The target is the divalent-cation tolerance protein CutA.

Target sequence: MEKPTLVYTTFPNFETAKSIVGYLLEKKMIACANLREHEAHYFNDGDVSINTEIGAFLKTTENRWISLKDMINEIHPLETPAILKINIDDSNDEFKNWILNIIK

Starting nanobody sequence: EVQLVESGGGVVQPGGSLRLSCAASGFTFSSYAMSWVRQAPGKGPEWVSSISKKGLLGYYADSVKGRFTISRDNSKNTLYLQMNSLRPEDTALYYCAREGSHHSGAYLKSSQGTLVTVSS

Predicted complex (target, then binder):
């Protein structure tokens, strides 16, 4: 039985995030995405840098994970973006079935 | 040394067109997404457009979508911005930037730029 999974990545701005998410939706790599603005705190050349990013939770399936990861790597604006798979232990059946039906 | 050199700016009437170029050297150009950023007089920097490392997808600020086209030629280490239907509001210093490796906002800052003036 096919299982849903989450994929997390980040984008520099909403316009880029919306363009990439639109492309992924059209290719049926994801069923939906949640986009949220956040501050990123990270080391950059020995100092802590802070800037605004868009976090993206992508709802997809285990079967799509490899293809989705590869596609994001190809089109992502960063050289080495974070692309994290987050396993889903359990979910409500109606939402799971909706994801599986959208992606097929 | 990493260098980005812009060209192609000038004075043009509203409705006109310009094509900007950015010559890159000192790094593996094809490994990075590239951006155009502009700065109008008395204003802060404004992101205009970005293009993925292989040129598969271009991304645009809403203010320029449909009028501007970003492209790249990785064999020539060159980034382009085709600007059509120019408006007075597009008047700015335009510069190219290399996208960051792991986080957005870590642009290579070569800020010579090329000036675009749109006036009647």
């Amino acid at each position: 039985m096919e299982k849903p999974t989450l994929v997390y990545t980040t984008f520099p701005n909403f316009e880029t995030a919306k363009s990439i998410v639109g492309y992924l939706l059209e290719k049926k790599m994801i069923a939906c995405a949640n986009l949220r603005e956040h501050e990123a705190h990270y080391f950059n050349d020995g100092d802590v840098s802070i800037n605004t990013e868009i976090g993206a939770f992508l709802k997809t399936t285990e079967n799509r994970w490899i293809s989705l990861k590869d596609m994001i790597n190809e089109i992502h604006p960063l050289e080495t973006p974070a692309i994290l798979k987050i396993n889903i232990d359990d979910s409500n059946d109606e939402f799971k079935n909706w994801i599986l039906n959208i992606i097929k | 040394e990493v260098q980005l050199v812009e060209s192609g700016g000038g004075v043009v009437q509203p409705g006109g067109s310009l094509r900007l170029s950015c010559a890159a050297s000192g790094f593996t150009f094809s490994s990075y997404a590239m951006s155009w950023v502009r700065q109008a007089p008395g204003k802060g920097p404004e992101w205009v457009s970005s293009i993925s490392k292989k040129g598969l997808l271009g991304y645009y600020a809403d203010s320029v979508k449909g009028r501007f086209t970003i492209s790249r030629d990785n064999s020539k280490n060159t980034l382009y911005l085709q600007m059509n239907s120019l408006r007075p509001e597009d008047t700015a210093l335009y510069y190219c930037a290399r996208e960051g490796s792991h986080h957005s906002g870590a642009y290579l800052k070569s800020s010579q730029g090329t000036l675009v003036t749109v006036s009647s």

All structures and binding effects described here are computed predictions, and none has been measured.

The first candidate changes S to T at position 52 of the binder, counting sequentially along the chain. The serine sits in the second binding loop, CDR2, against I75 in a target helix. Compared with the parent sequence, meaning the best design so far, predicted binding is weaker. The mutant has no reliable placement on the target, so its contacts cannot be read. Threonine adds only a methyl group, which suggests that space here is tight.

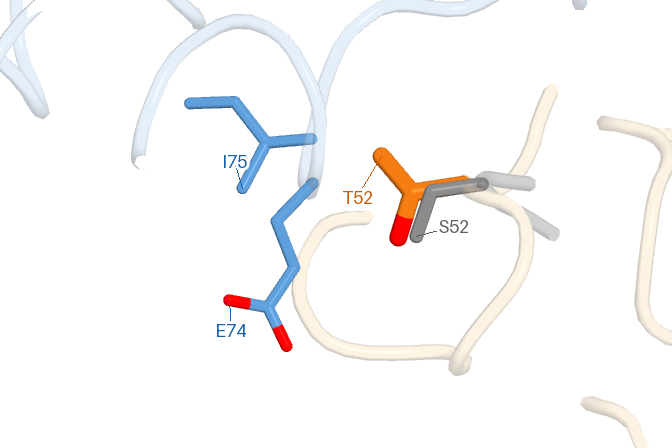
S to T at position 52, with the old side chain in gray, the new one in orange, and target residues E74 and I75 in blue. The close-ups each come from a single predicted structure, whose polar contacts are dashed; a bond that most other predictions lack is treated as absent in the text.

The next mutation is L to P at position 56, where the leucine also rests on the target's I75. The binder bearing it is predicted to underperform the parent sequence. No dependable complex emerges. Proline restricts the backbone and removes an amide hydrogen, so it may distort CDR2 as well as give up the leucine's contact.

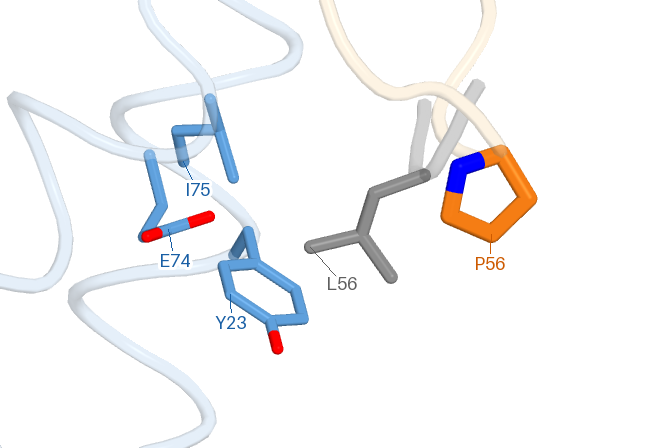
L to P at position 56, shown with target residues Y23, E74 and I75.

In the third binding loop, CDR3, comes A to N at position 106, where the alanine only grazes the target's N44. This mutation renders the binder more potent in predicted binding, and it is carried forward. The asparagine forms a hydrogen bond to Y42 on a target strand. Its amide probably helps by reaching a polar partner that a methyl group cannot use.

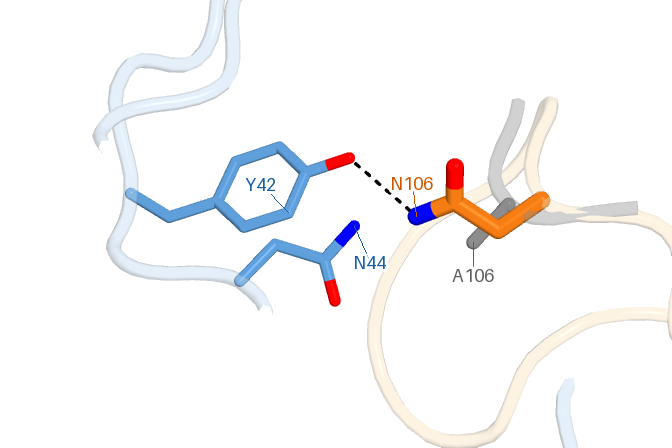
A to N at position 106, shown with target residues Y42 and N44.

The serine against the target's I75 changes again, this time S to L at position 52. This binder is a far weaker predicted hit than the parent sequence. It cannot be placed with confidence. Although leucine suits an isoleucine neighbor chemically, there is probably no room for it.

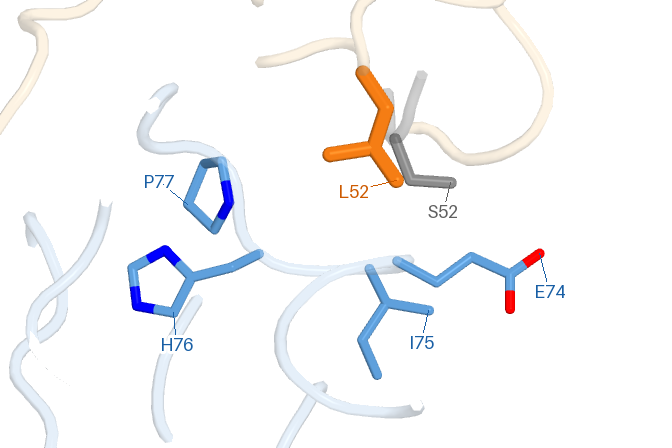
S to L at position 52, shown with target residues E74, I75, H76 and P77.

Two mutations arrive together, Y to N at position 32 in CDR1 and N to D at position 106. The tyrosine lies against the target's E79 and hydrogen-bonds to it, while the asparagine bonds to the target's Y42. In this binder, the pair leaves predicted binding about the same, and the parent sequence stays. The new N32 hardly reaches E79, D106 has no lasting contact, and binder S101 stops leaning on E79. These losses do not explain the level result.

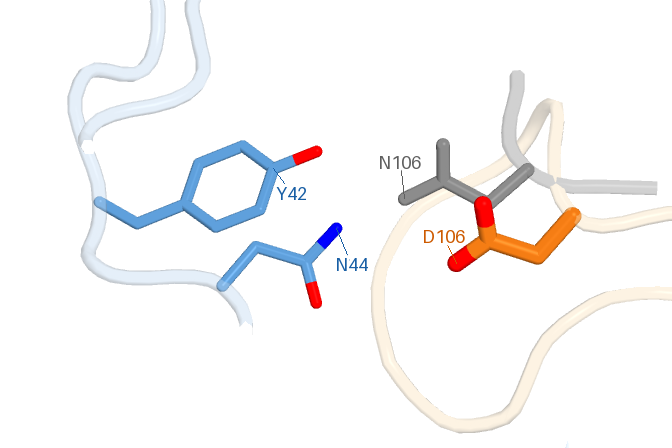
N to D at position 106, shown with target residues Y42 and N44.

The next candidate combines L to I at position 56 with G to S at position 105. The leucine rests on the target's I75, and the glycine brushes the target's N51. Against the parent sequence, computed binding is weaker. Binder I56 meets target E74 and I75, S105 bonds to target Y42, and H102 bonds to the backbone of target T80. Meanwhile, binder L57 trades target I75 for I20, and S101 loses its packing against target E79. The rearrangement may cost more than the new bonds return, though neither mutation can be blamed alone.

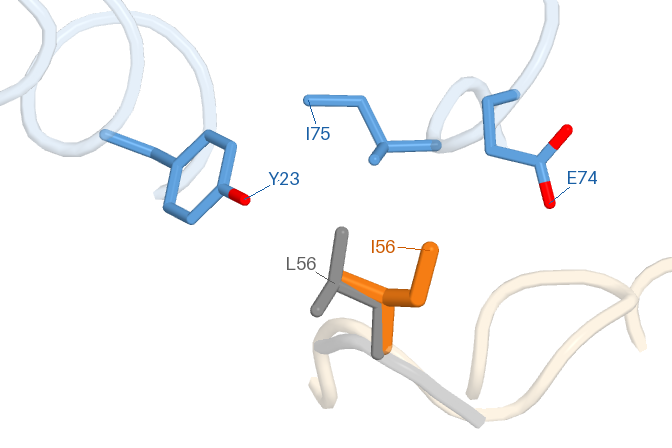
L to I at position 56, shown with target residues Y23, E74 and I75.

K to H at position 53 replaces a lysine that hydrogen-bonds to the backbone of the target's N73 and lies along E74. The binder bearing histidine is predicted to underperform the parent sequence by a wide margin. Its bound arrangement is uncertain, but a short, rigid ring plausibly cannot match the lysine's reach to the end of the target helix.

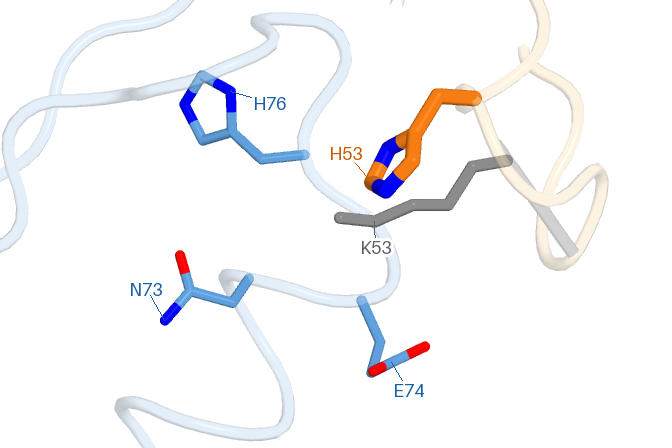
K to H at position 53, shown with target residues N73, E74 and H76.

S to E at position 52 is paired with K to Q at position 54, replacing residues that touch the target's I75 and E74, respectively. Together they render the binder far less potent in predicted binding. There is no trustworthy complex to inspect. Adding a negative charge and removing a positive one beside the acidic E74 is likely unfavorable, and glutamate may also crowd position 52.

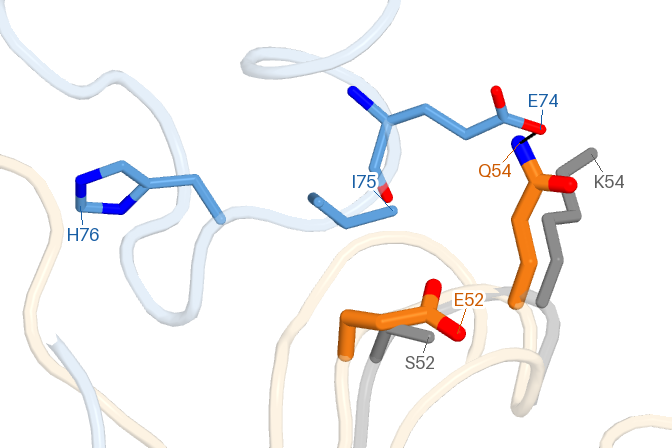
S to E at position 52 and K to Q at position 54, shown with target residues E74, I75 and H76.

Another pair is L to R at position 56 and H to Y at position 103. The leucine contacts the target's I75, while the histidine lies against the target's Y42 and hydrogen-bonds to its E53. This binder is a far weaker computed hit than the parent sequence, with no reliable bound structure. Arginine may suit the nonpolar patch poorly, or tyrosine may be too long for the histidine's site, and the two effects cannot be separated.

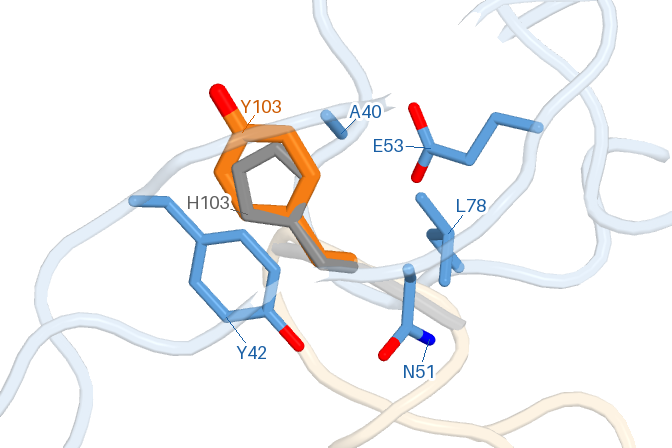
H to Y at position 103, shown with target residues A40, Y42, N51, E53 and L78.

G to K at position 100 alters a CDR3 glycine that only skims the target's L78 and E79. In this binder, the mutation greatly boosts predicted binding and joins the parent sequence. The lysine itself makes only glancing contact with E79. Binder H103 gains packing against target E53, but Y32 loses its hydrogen bond to E79, and S101 loses its packing there and its backbone bond to target T80. The contacts do not account for so large a gain. A positive charge near acidic residues, or a less flexible loop, might contribute.

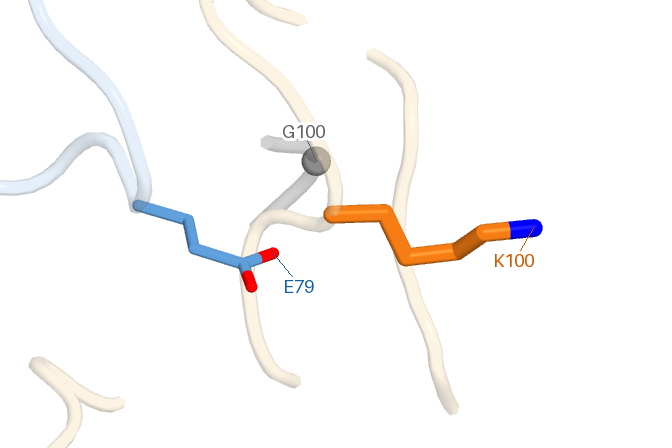
G to K at position 100, shown with target residue E79.

At the base of CDR2, S to R at position 50 replaces a serine that lightly touches the target's P77. Relative to the parent sequence, predicted binding is far weaker. No convincing placement is found, perhaps because a long, charged side chain cannot fit where the target's loop approaches the nanobody.

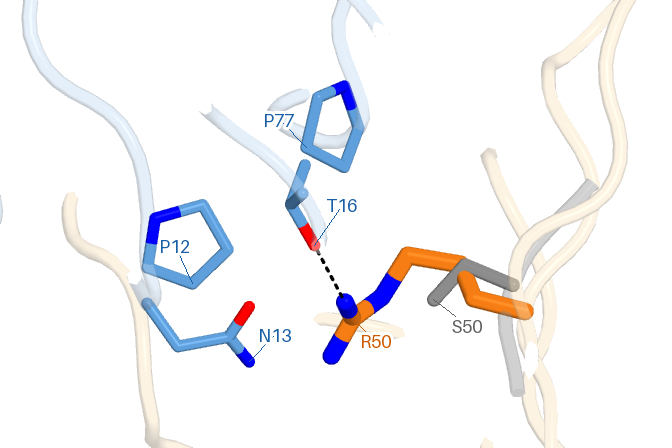
S to R at position 50, shown with target residues P12, N13, T16 and P77.

Next is S to A at position 104. The serine sits against the target's P12 and uses its backbone to hydrogen-bond to the target's N51. The binder bearing alanine is predicted to perform like the parent sequence, which is retained. Alanine keeps the P12 contact without the N51 bond, suggesting that a small residue against the proline may be enough.

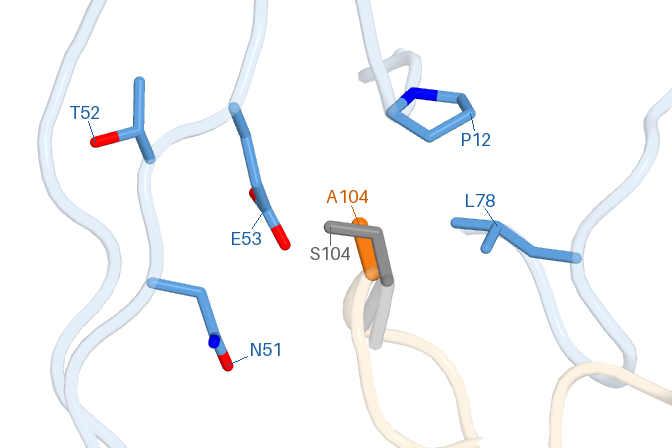
S to A at position 104, shown with target residues P12, N51, T52, E53 and L78.

K to N at position 53 comes with H to S at position 102. The lysine bonds to the backbone of the target's N73, and the histidine leans on the target's T80. These mutations render the binder far less potent in modelled binding, and its position on the target is unresolved. Losing the lysine's reach would fit the earlier result at position 53, although the second mutation may also contribute.

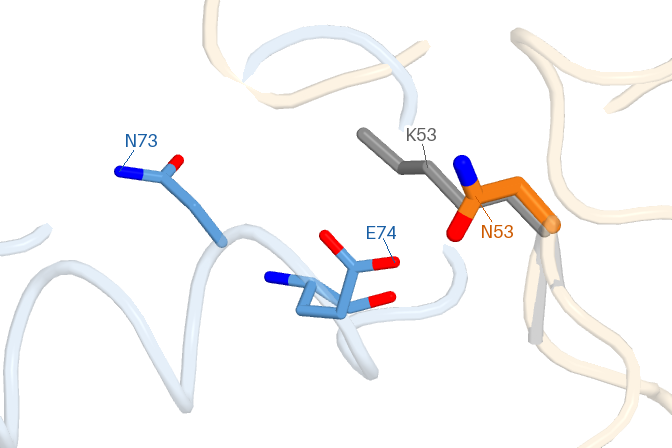
K to N at position 53, laid onto the earlier design's pose, with target residues N73 and E74.

The following candidate has S to G at position 101 and H to A at position 102. The serine makes faint contact with the target's L78, E79 and T80, and the histidine rests on T80. This binder is a stronger predicted hit than the parent sequence, so both mutations are kept. G101 forms backbone-to-backbone hydrogen bonds with E79 and T80, and its backbone also bonds to the E79 side chain. A102 preserves the T80 contact. The smaller residues probably let the two backbones approach closely, with credit going to the pair.

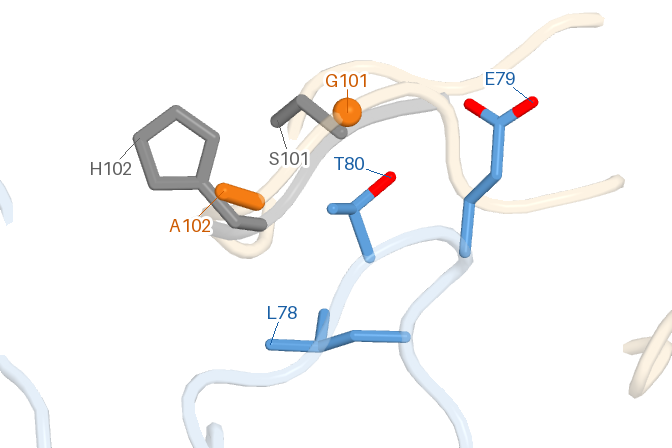
S to G at position 101 and H to A at position 102, shown with target residues L78, E79 and T80.

S to F at position 50 is joined by Y to F at position 59. The serine just reaches the target's P77. The tyrosine lies across the target's helical T16, S19 and I20, and hydrogen-bonds to the backbone of I75. In this binder, the pair sharply reduces predicted binding. F50 contacts target T16, I20 and P77, while F59 keeps only S19 and I20. Binder W47 loses target N13, and K54 exchanges its salt bridge with target E74 for a backbone hydrogen bond. New contacts from binder Y32 to target E79 and from E99 to P77 do not compensate. The missing tyrosine hydroxyl, the bulk at position 50, or both may be responsible.

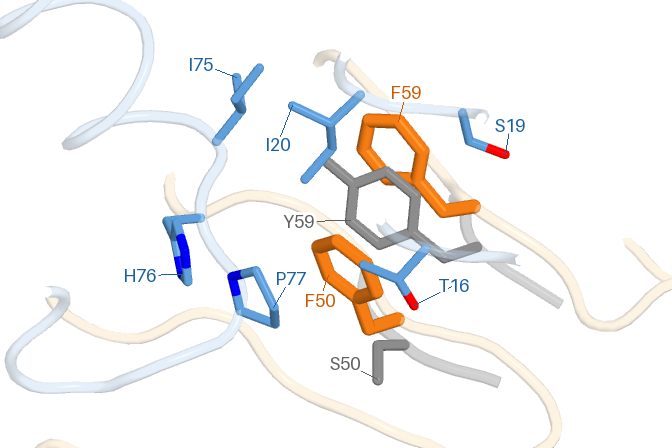
Y to F at position 59 and S to F at position 50, shown with target residues T16, S19, I20, I75, H76 and P77.

H to K at position 103 replaces the histidine that contacts the target's Y42 and bonds to its E53. Versus the parent sequence, expected binding is weaker. Lysine still touches Y42 and forms a salt bridge with E53, but binder N106 loses its hydrogen bond, which by now is to target N44. A compact ring may fit this site better than a flexible chain, even one with a complementary charge.

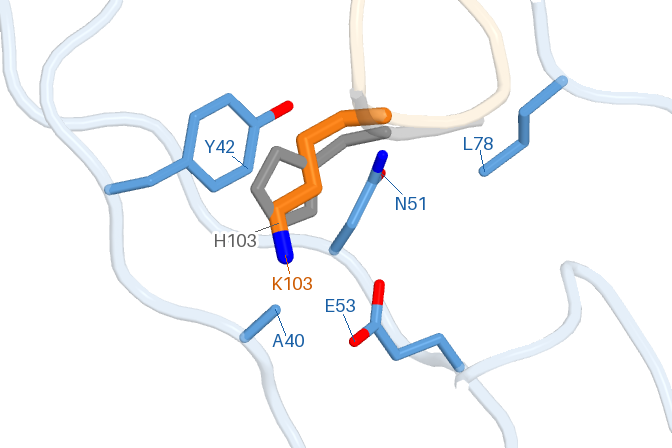
H to K at position 103, shown with target residues A40, Y42, N51, E53 and L78.

A to H at position 102 and N to A at position 106 restore two starting residues. The outgoing alanine touches the target's T80, and the asparagine bonds to the target's N44. The binder bearing both is predicted to underperform the parent sequence. H102 still meets T80, but A106 has no steady partner. Binder S104 loses a hydrogen bond to target N51, while K53 gains contact with target E74. The lost polar bonds are a likely cause, consistent with the earlier gain from asparagine alone.

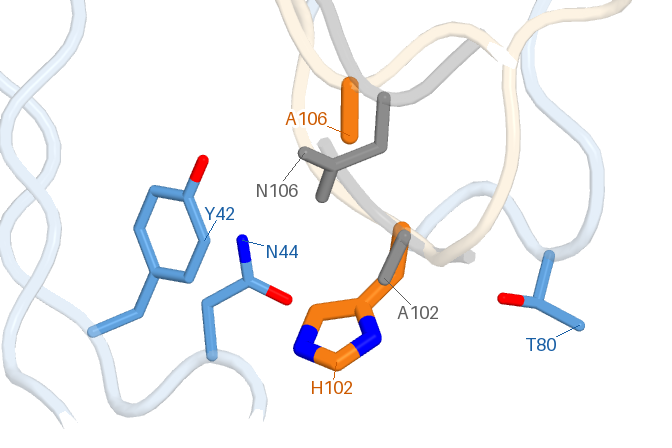
A to H at position 102 and N to A at position 106, shown with target residues Y42, N44 and T80.

S to Y at position 52 puts an aromatic ring where serine meets the target's I75. It renders the binder far less potent in predicted binding. Again no credible complex results. Every replacement tried here is larger than serine, so crowding is the simplest inference.

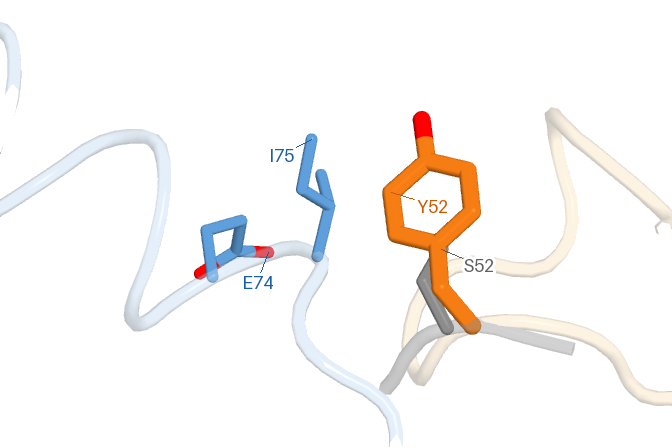
S to Y at position 52, shown with target residues E74 and I75.

K to R at position 54 changes a lysine that forms a salt bridge with the target's E74. The binder with arginine is a predicted hit comparable to the parent sequence, and the mutation is not adopted. Arginine keeps the bridge and adds packing against E74, suggesting that the charge matters more than which side chain carries it.

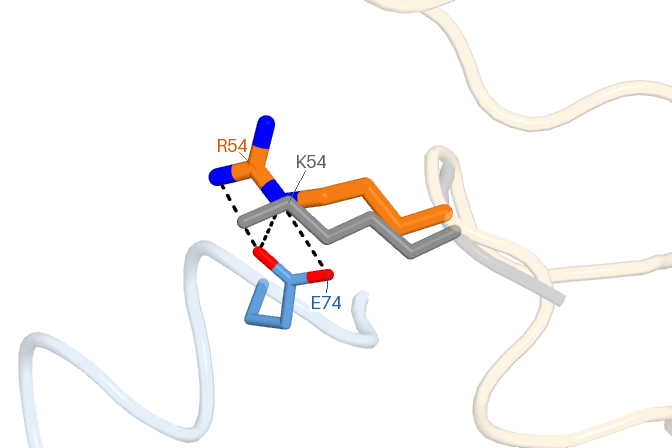
K to R at position 54, shown with target residue E74.

The best design overall carries G to K at position 100, S to G at position 101, H to A at position 102 and A to N at position 106. Its modelled interface is confident, and its predicted binding is far better than that of the starting nanobody.

Final sequence: EVQLVESGGGVVQPGGSLRLSCAASGFTFSSYAMSWVRQAPGKGPEWVSSISKKGLLGYYADSVKGRFTISRDNSKNTLYLQMNSLRPEDTALYYCAREKGAHSGNYLKSSQGTLVTVSS

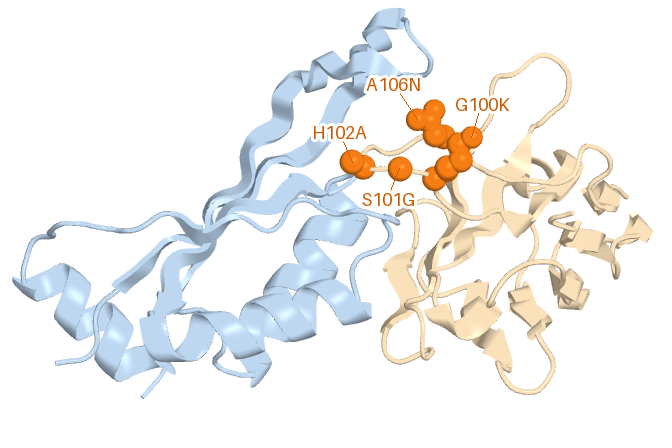
The final complex, with the target in pale blue, the binder in pale orange, and side chains that differ from the start as orange spheres.

Against the target's helices, the predictions favor keeping CDR2 and its flanks much as they began. That means small serines at binder positions 50 and 52, a lysine at 53 to reach the backbone of target N73, and lysine or arginine at 54 for target E74. Leucines at 56 and 57 cover target Y23 and I75, while tyrosine at 59 spans target T16, S19 and I20 and bonds to the I75 backbone.

In CDR3, where all the gains arise, the predictions favor lysine at 100, followed by glycine and alanine to lie close to target E79 and T80. They also favor histidine at 103 for target Y42 and E53, serine or alanine at 104 against target P12, and asparagine at 106 within reach of target Y42 or N44. They disfavor added bulk at 50 or 52, shorter residues at 53, proline at 56 and lysine at 103. Removing the hydroxyl at 59 is also suspect, although it is never tested alone.